Edits to a nanobody against a response regulatory domain-containing protein

The target, a response regulatory domain-containing protein, has this sequence: MPKILLVGQDVRLLGTRAAVLRKTRAQVNYCLGSQAVGRVKSERPDLVVLCHSLLEGEAESIADDIRKCCKTTKVLMVLSEAGTEFPLQDGKFDAICLSRPDRLIACAKGLLGGPLPHCVQGMKGNGEATLAP

The starting binder is a nanobody (VHH): QVQLVEYGGGSVQAGGYLRLSCVASGSSFDFELMGWYRQAPGKERELVASILGERHTYYADSVKGRFTISRDNAKNTVYLQMNSLKPEDTAVYYCAANPFGLLDYDYWGQGTQVTVSS

Backbone model:
């Protein structure tokens, strides 16, 4: 069963997003930004989700620390709907998505290697495509 | 078969401008993330600009303020307006796309050459 650690600064929003992410059928826990690196080291999640409620520069700092300690952990950066520019540095994040529930679920499933709701299965990896049932 | 095709490459003098476009065809799905990469001779391919959804953009520091990425939501098309071109902008420019926002892009164009002379 995949494990997701959801990280942010807004406890109410963390609870709501954890419920959305549980639709991926992963085990979902959450924490504040200050706890994130310690939780990653102890829990070894498959995916860390970094919320837009994190302080400026905090998501990047957490991602850097994860890459140093836990190279197999995937990192997803979530953006607010309101922003116009996003920070992106090669190697820090595996994906970026908007906070809408449908986008969050699809992106998380894509990183965990699960079936995607709207996709043409089999398009990736070998250059051949098949239609999904 | 999904294809990404770049248009608008060419040769210009320093200080000039070019507009690149990339048209995605043959897709039964939309692309949430689209972007432009470039590769100069002897260098690694680097991200130049990307757009997530309709309006969330990223620019490399070397092009910020000079390049503008945009998209036509109706036509799976992404553009790169390149102003104040410099010789160091000389590279092959590649369009890339992902339906979900994964930064390991699944779909790439063949590339278009941009050459900026002194």
């Amino acid at each position: 069963m995949p494990k997701i650690l959801l990280v942010g600064q807004d406890v109410r929003l963390l609870g709501t997003r954890a419920a959305v992410l549980r639709k991926t059928r992963a085990q979902v826990n959450y924490c504040l930004g200050s706890q994130a690196v310690g939780r990653v080291k102890s829990e070894r999640p498959d995916l860390v989700v970094l919320c837009h409620s994190l302080l400026e520069g905090e998501a990047e700092s957490i991602a850097d620390d994860i890459r140093k300690c836990c190279k197999t952990t995937k990192v997803l950066m979530v953006l607010s709907e309101a922003g116009t520019e996003f920070p992106l540095q090669d190697g820090k994040f595996d994906a970026i998505c908007l906070s809408r529930p449908d986008r969050l679920i699809a992106c998380a499933k894509g990183l965990l290697g699960g079936p995607l709701p709207h996709c043409v299965q089999g398009m990736k990896g070998n250059g051949e495509a098949t239609l999904a049932p | 078969q999904v294809q990404l095709v770049e248009y608008g490459g060419g040769s210009v003098q320093a200080g000039g401008y070019l507009r690149l476009s990339c048209v995605a065809s043959g897709s039964s799905f939309d692309f949430e993330l689209m972007g432009w990469y470039r590769q100069a001779p002897g260098k690694e391919r680097e991200l130049v600009a990307s757009i997530l959804g309709e309006r969330h953009t990223y620019y490399a520091d070397s092009v910020k303020g000079r390049f503008t990425i945009s998209r036509d939501n109706a036509k799976n098309t992404v553009y790169l307006q390149m102003n104040s071109l410099k010789p160091e902008d000389t590279a092959v420019y590649y369009c890339a796309a992902n339906p979900f926002g994964l930064l390991d892009y699944d779909y790439w164009g063949q590339g278009t050459q941009v050459t900026v002379s002194s």

Residues are numbered sequentially along each chain, not by an antibody scheme. All structures and effects on binding come from computation, and none has been measured.

The starting site spans strands, loops and a helix of the target. The binder's CDR2 lies against target residues 79 to 88 and the strand around Leu98. CDR3 forms backbone hydrogen bonds with target Asp94 and Ile96 and reaches the helix bearing Arg103, Ala106 and Gly110. Each variant is made from, and compared with, the best design so far, called the parent sequence.

L103G/D106Q changes two CDR3 residues. Binder Leu103 rests against target Leu88 and residues 93 to 96, while Asp106 has no stable partner. Predicted binding is much weaker, and no reliable complex emerges. Losing leucine's packing while loosening the loop is a plausible cause, though the edits are not separated.

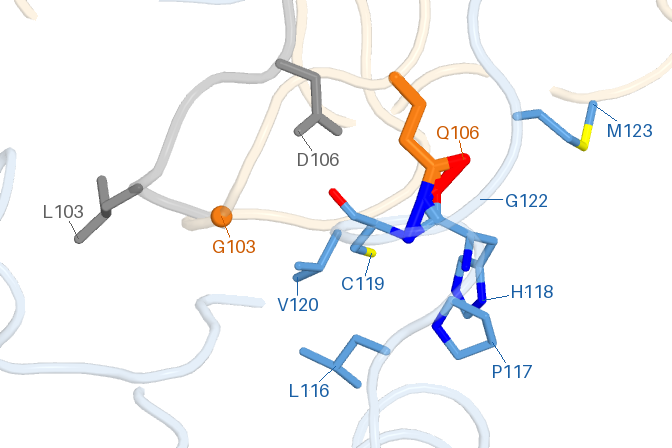
L103G/D106Q, with old side chains in gray, new ones in orange and target residues, including Leu116, Cys119 and Val120, in blue. The close-ups each come from a single predicted structure, whose polar contacts are dashed; some don't hold up in repeat predictions, and the text doesn't count them.

In E32L/P99F, the residues replaced are Glu32, which grazes target Leu98 and Arg103, and Pro99, whose backbone hydrogen-bonds to that arginine. The pair is expected to reduce affinity. Leu32 meets target Cys97 and Arg103, but Phe99 loses the hydrogen bond, and the added packing may not make up for it.

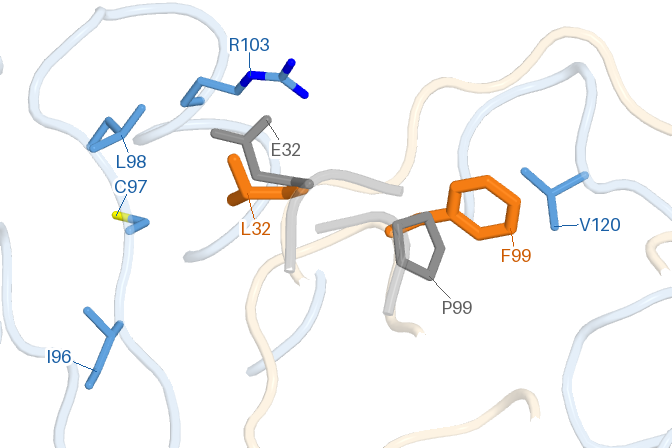
E32L/P99F beside target Cys97, Leu98 and Arg103.

D106P alters a binder aspartate that has no lasting contact. Modelled binding weakens. The proline only brushes target Val120, and the binder shifts, losing contacts with target Leu79, Leu88 and Ala95. A constrained backbone may reshape CDR3.

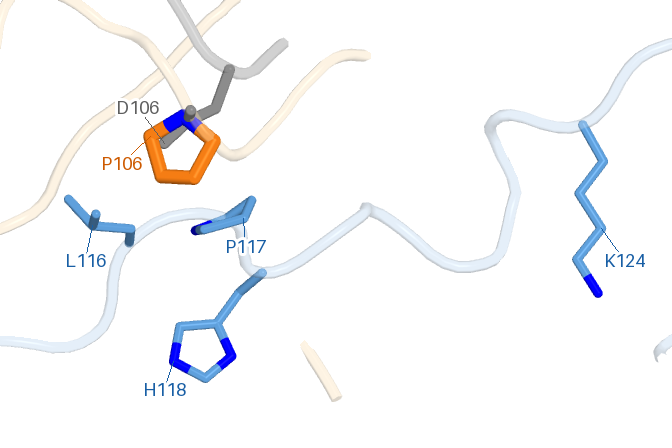
D106P near target Leu116, Pro117, His118 and Lys124.

F100P removes a CDR3 ring that lies against target Ala106, Leu116 and Cys119. Predicted affinity falls sharply, and the binder cannot be placed with confidence. Proline probably both covers less of this nonpolar patch and distorts the loop.

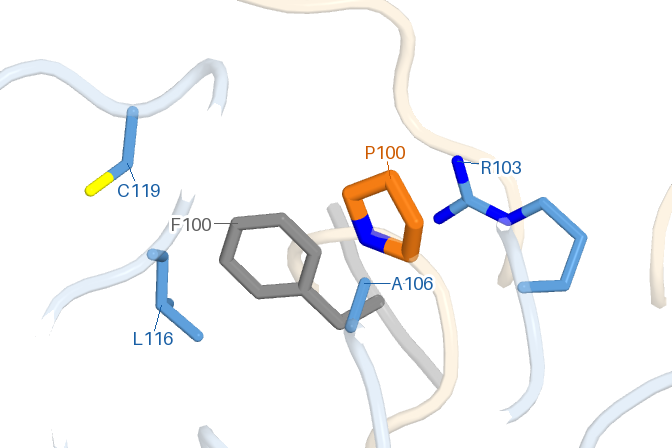
F100P laid onto the parent's pose, with target Ala106, Leu116 and Cys119.

E32R/S50L edits two lightly engaged binder residues, Glu32 near target Leu98 and Arg103, and Ser50 near target Phe86 and Leu88. This variant is expected to reduce affinity greatly, and it gives no dependable structure. Repulsion from target Arg103 or crowding by the larger leucine could be responsible.

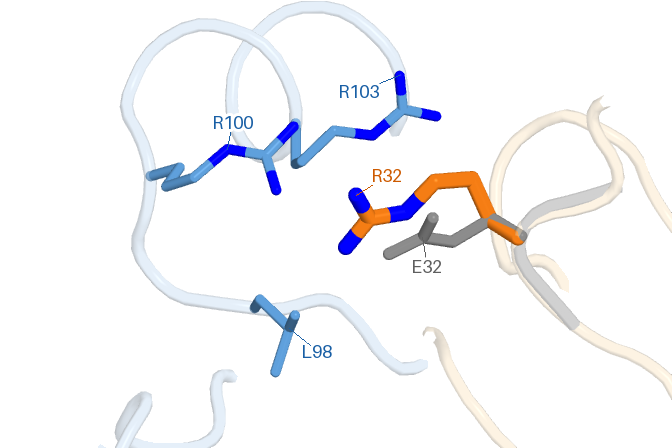
E32R laid onto the parent's pose, with target Leu98, Arg100 and Arg103.

F100Y/L102R changes Phe100, which contacts target Ala106, Leu116 and Cys119, and Leu102, which contacts target Ala95 and Gly110. Predicted binding is stronger, and this variant becomes the parent sequence. In a shifted pose, Tyr100 lies on target Ala106 and Gly110, while Arg102 touches target Leu111 and hydrogen-bonds to the backbones of Gly110 and Gly114. Arginine plausibly suits the exposed carbonyls at a helix end, although this pair alone cannot assign the credit.

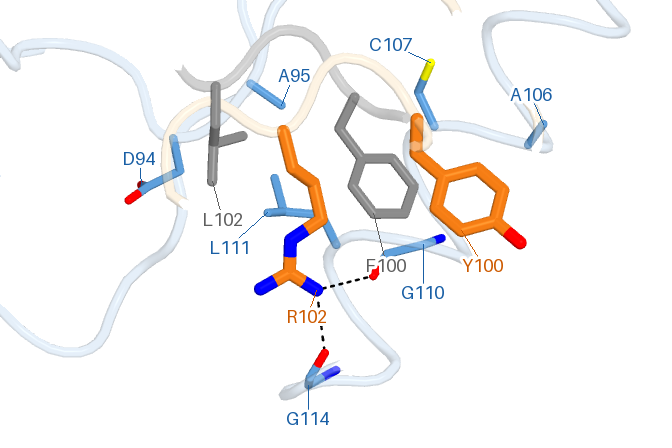
F100Y/L102R with target Ala106, Gly110, Leu111 and Gly114, the old binder laid onto the new pose.

In CDR2, L52P/G53E replaces Leu52, nestled among target Leu79, Phe86 and Leu98, and Gly53, which just reaches Leu98. The prediction is for much weaker binding. Glu53 forms salt bridges with target Arg100 and Arg103, but Pro52 holds no contact, and hydrogen bonds to target Glu81, Gly83 and Thr84 disappear as the binder moves. The new charge pairs apparently cannot offset a displaced CDR2.

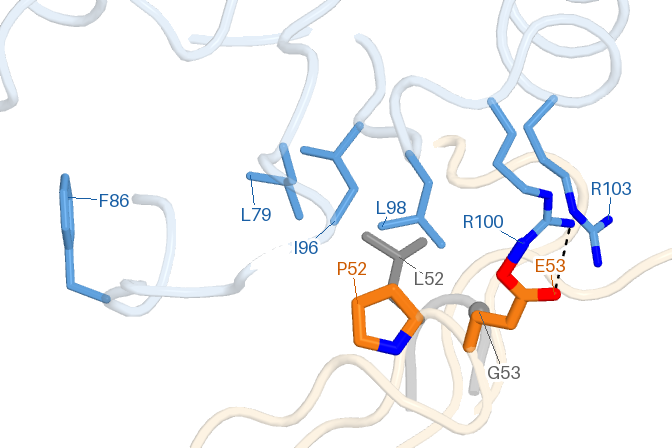
L52P/G53E among target Phe86, Leu98, Arg100 and Arg103.

E32Y/D106K exchanges Glu32, now salt-bridged to target Arg103, and Asp106, which skims target residues 122 to 124. Expected affinity is essentially unchanged, so the parent sequence stays. Neither new side chain engages firmly, but the binder shifts and its Phe31 meets target Asp102, Arg103 and Ala106, perhaps compensating for the lost bridge.

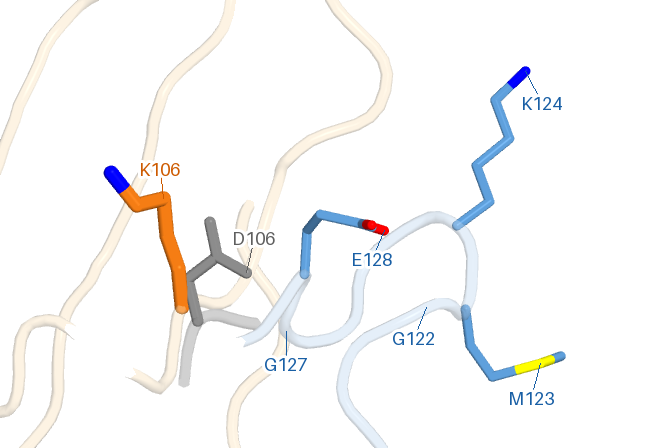
D106K near target Gly122, Met123, Lys124 and Glu128.

R102Y/D104L replaces the arginine bonded to target Gly110 and Gly114 and an aspartate in slight contact with target Asp94. Computed binding is far weaker. Tyr102 lies against target Ala95, Cys107, Leu111 and Leu116, and Leu104 finds no partner. Nonpolar contact may be a poor substitute for arginine's hydrogen bonds, though either edit could contribute.

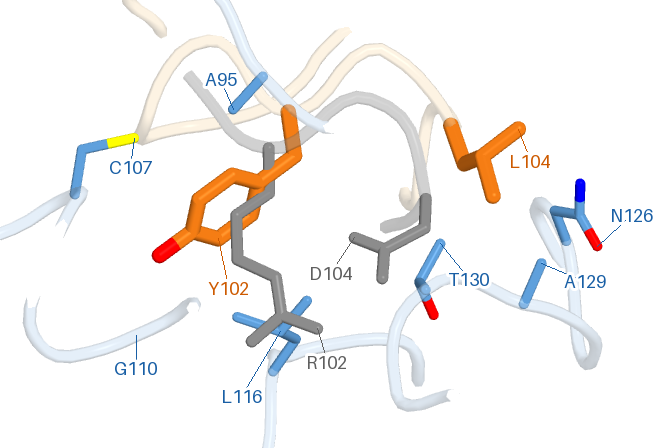
R102Y/D104L with target Ala95, Cys107, Gly110 and Leu116.

A96M/R102Y combines the same arginine replacement with an edit of binder Ala96, which sits against target Leu131. A large loss of affinity is predicted, with no trustworthy pose. Methionine may crowd Leu131, adding to any cost of removing the arginine.

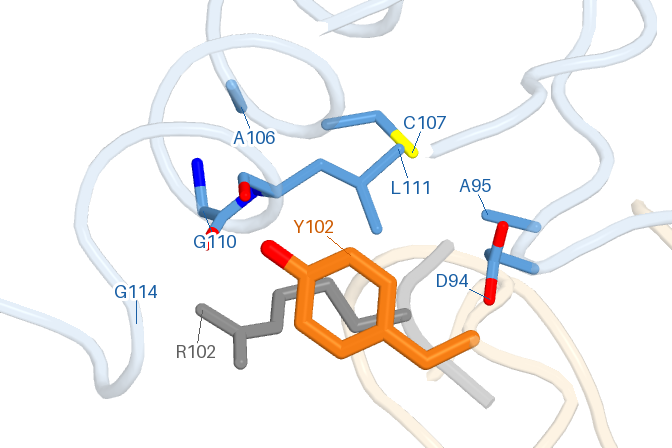
R102Y beside target Ala95, Gly110, Leu111 and Gly114.

H56Y/R102L again replaces the helix-end arginine, together with His56, which fits among target Leu79, Phe86 and Leu98 and hydrogen-bonds to the backbones of Ser80 and Gly83. Together the edits are expected to reduce affinity. Tyr56 keeps both bonds, whereas Leu102 touches target Ala95, Cys107 and Gly110 without forming any. The lost arginine bonds seem the likelier cause.

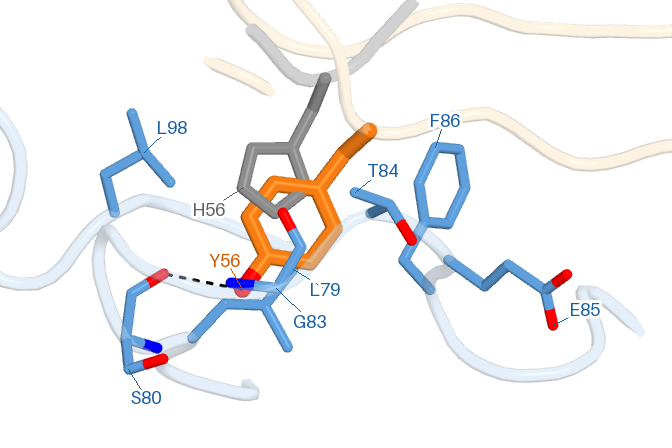
H56Y among target Leu79, Ser80, Gly83 and Phe86.

G35N adds a side chain to a CDR1 glycine that scarcely reaches target Leu131. Predicted binding is about the same, and the edit is not kept. Asn35 has no steady partner, and gains and losses elsewhere appear to balance.

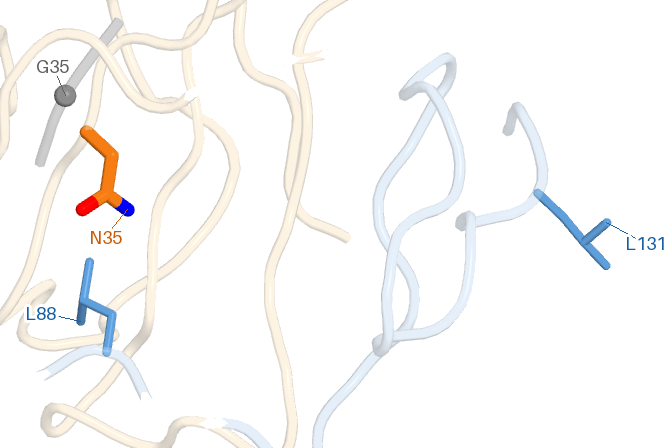
G35N near target Leu88 and Leu131.

Y100L replaces the binder tyrosine resting on target Ala106 and Gly110. Modelled affinity holds level, and the parent sequence keeps its tyrosine. Leu100 still covers Ala106, suggesting that nonpolar bulk matters more here than a ring or hydroxyl.

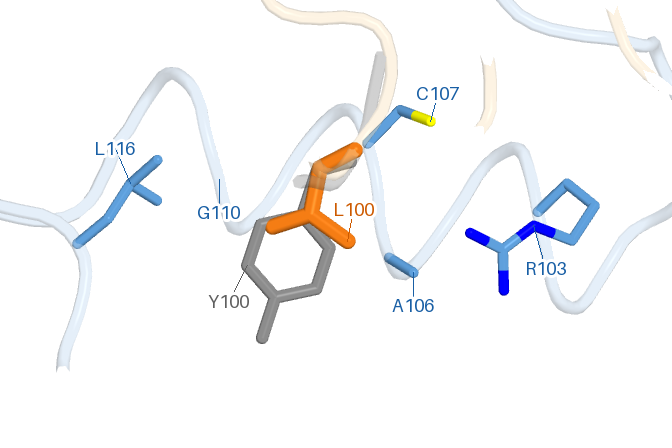
Y100L with target Ala106, Cys107, Gly110 and Leu116.

H56Y alone replaces the histidine bonded to the target backbone at Ser80 and Gly83. The edit is expected to enhance affinity and joins the parent sequence. Tyr56 retains both bonds, adds another to target Ser80, and gains packing against Ser80 and Glu85 while leaving Glu81. The larger ring probably fills this pocket better. Because this variant differs from H56Y/R102L only at binder position 102, the comparison also favors arginine over leucine there.

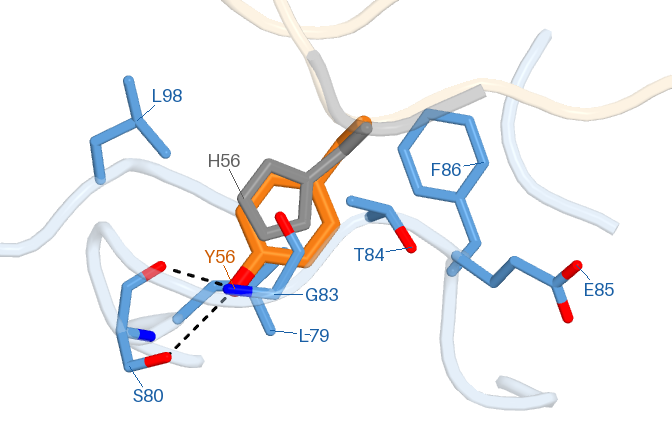
H56Y with target Ser80, Gly83, Glu85, Phe86 and Leu98.

Y56F/G101L removes that tyrosine's hydroxyl and enlarges Gly101, whose backbone pairs with target Ile96. Predicted binding drops steeply, leaving no credible pose. A lost hydrogen bond in the pocket, a clash at the strand, or both could account for it.

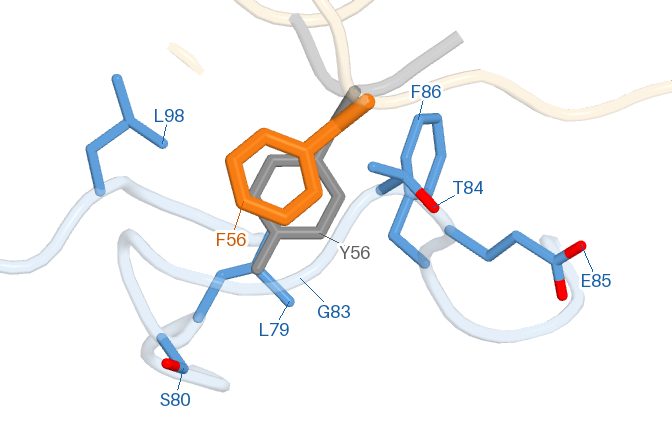
Y56F among target Leu79, Ser80, Gly83 and Phe86.

G35P/P99I changes Gly35, at the fringe of target Leu131, and Pro99, which now leans on target Leu116. Much weaker binding is predicted. Ile99 keeps the Leu116 contact and Pro35 makes none, but the binder shifts, and its Leu33 and Tyr37 lose contact with target Leu131 and Ala129, respectively. Adding one proline and removing another may disturb the backbone.

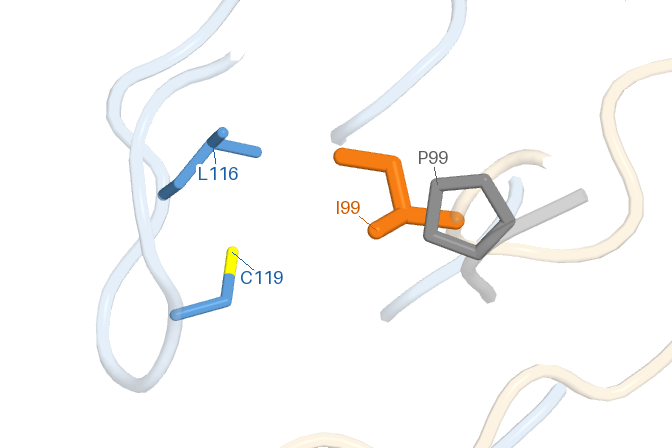
P99I with target Leu116 and Cys119, the old binder laid onto the new pose.

L33F/D106T edits Leu33, which contacts target Phe86, Leu131 and Ala132, and Asp106, which grazes target Ala129. Computed affinity is lower. Phe33 adds target Ile96 and Thr106 hydrogen-bonds to the Ala129 backbone, while binder Leu52 loses target Leu98. These contacts do not clearly explain the result.

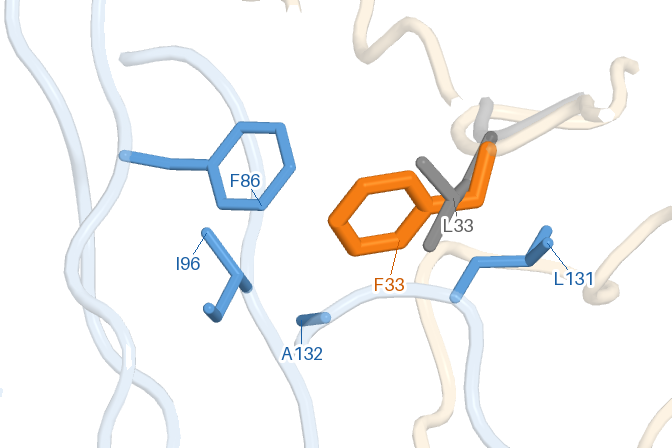
L33F among target Phe86, Ile96, Leu131 and Ala132.

Y100D/R102L replaces Tyr100, now against target Ala106, Cys107, Gly110 and Leu116, and the arginine bonded to target Gly110 and Gly114. The variant is expected to reduce affinity severely, and its placement is uncertain. A charge on the nonpolar patch probably compounds the loss of arginine's bonds.

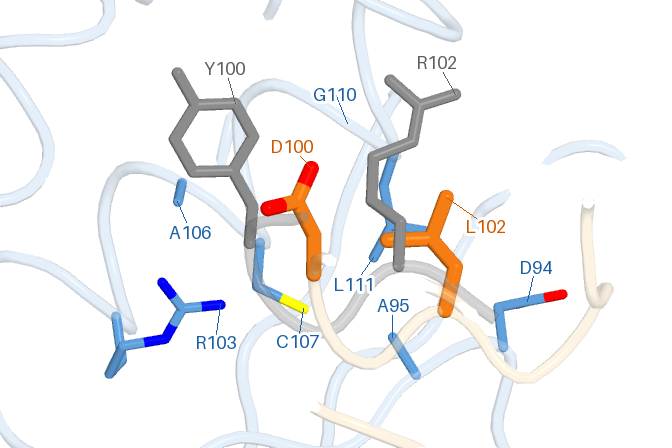
Y100D/R102L with target Ala95, Ala106, Cys107 and Gly110.

The best design overall carries H56Y/F100Y/L102R: QVQLVEYGGGSVQAGGYLRLSCVASGSSFDFELMGWYRQAPGKERELVASILGERYTYYADSVKGRFTISRDNAKNTVYLQMNSLKPEDTAVYYCAANPYGRLDYDYWGQGTQVTVSS

Its predicted binding is much stronger than that of the starting nanobody, and its interface is modelled with moderate confidence.

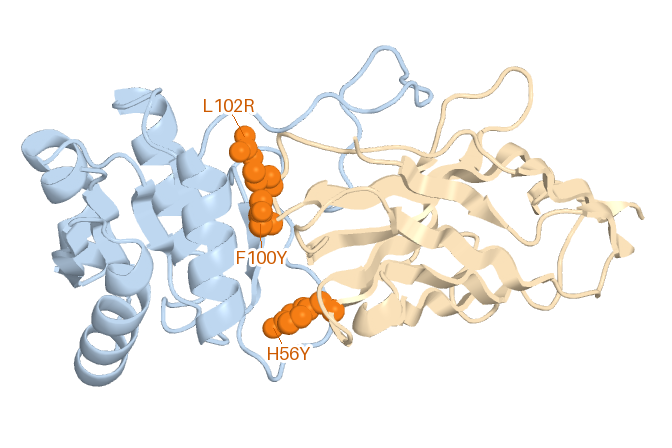
The final complex, with the target in pale blue, the binder in pale orange and the H56Y/F100Y/L102R side chains as orange spheres.

The predictions favor a binder that combines nonpolar packing with hydrogen bonds to this target's backbone. The clearest preferences are tyrosine at binder position 56, for the pocket around target Ser80 and Phe86, and arginine at 102, for the helix end near target Gly110 and Gly114. Position 100 suits a sizeable, mostly nonpolar side chain over target Ala106, with tyrosine and leucine about equal. Binder Leu52, Gly101 and Leu103 appear worth keeping along target residues 94 to 98, although that evidence comes from paired edits.

The predictions disfavor new prolines in the binding loops, since every variant with one is modelled as weaker, and they disfavor trading binder Arg102 for leucine or tyrosine. A negative charge at position 100 also looks risky. Extra salt bridges or packing offer no assured gain when existing CDR2 and CDR3 contacts are lost in exchange.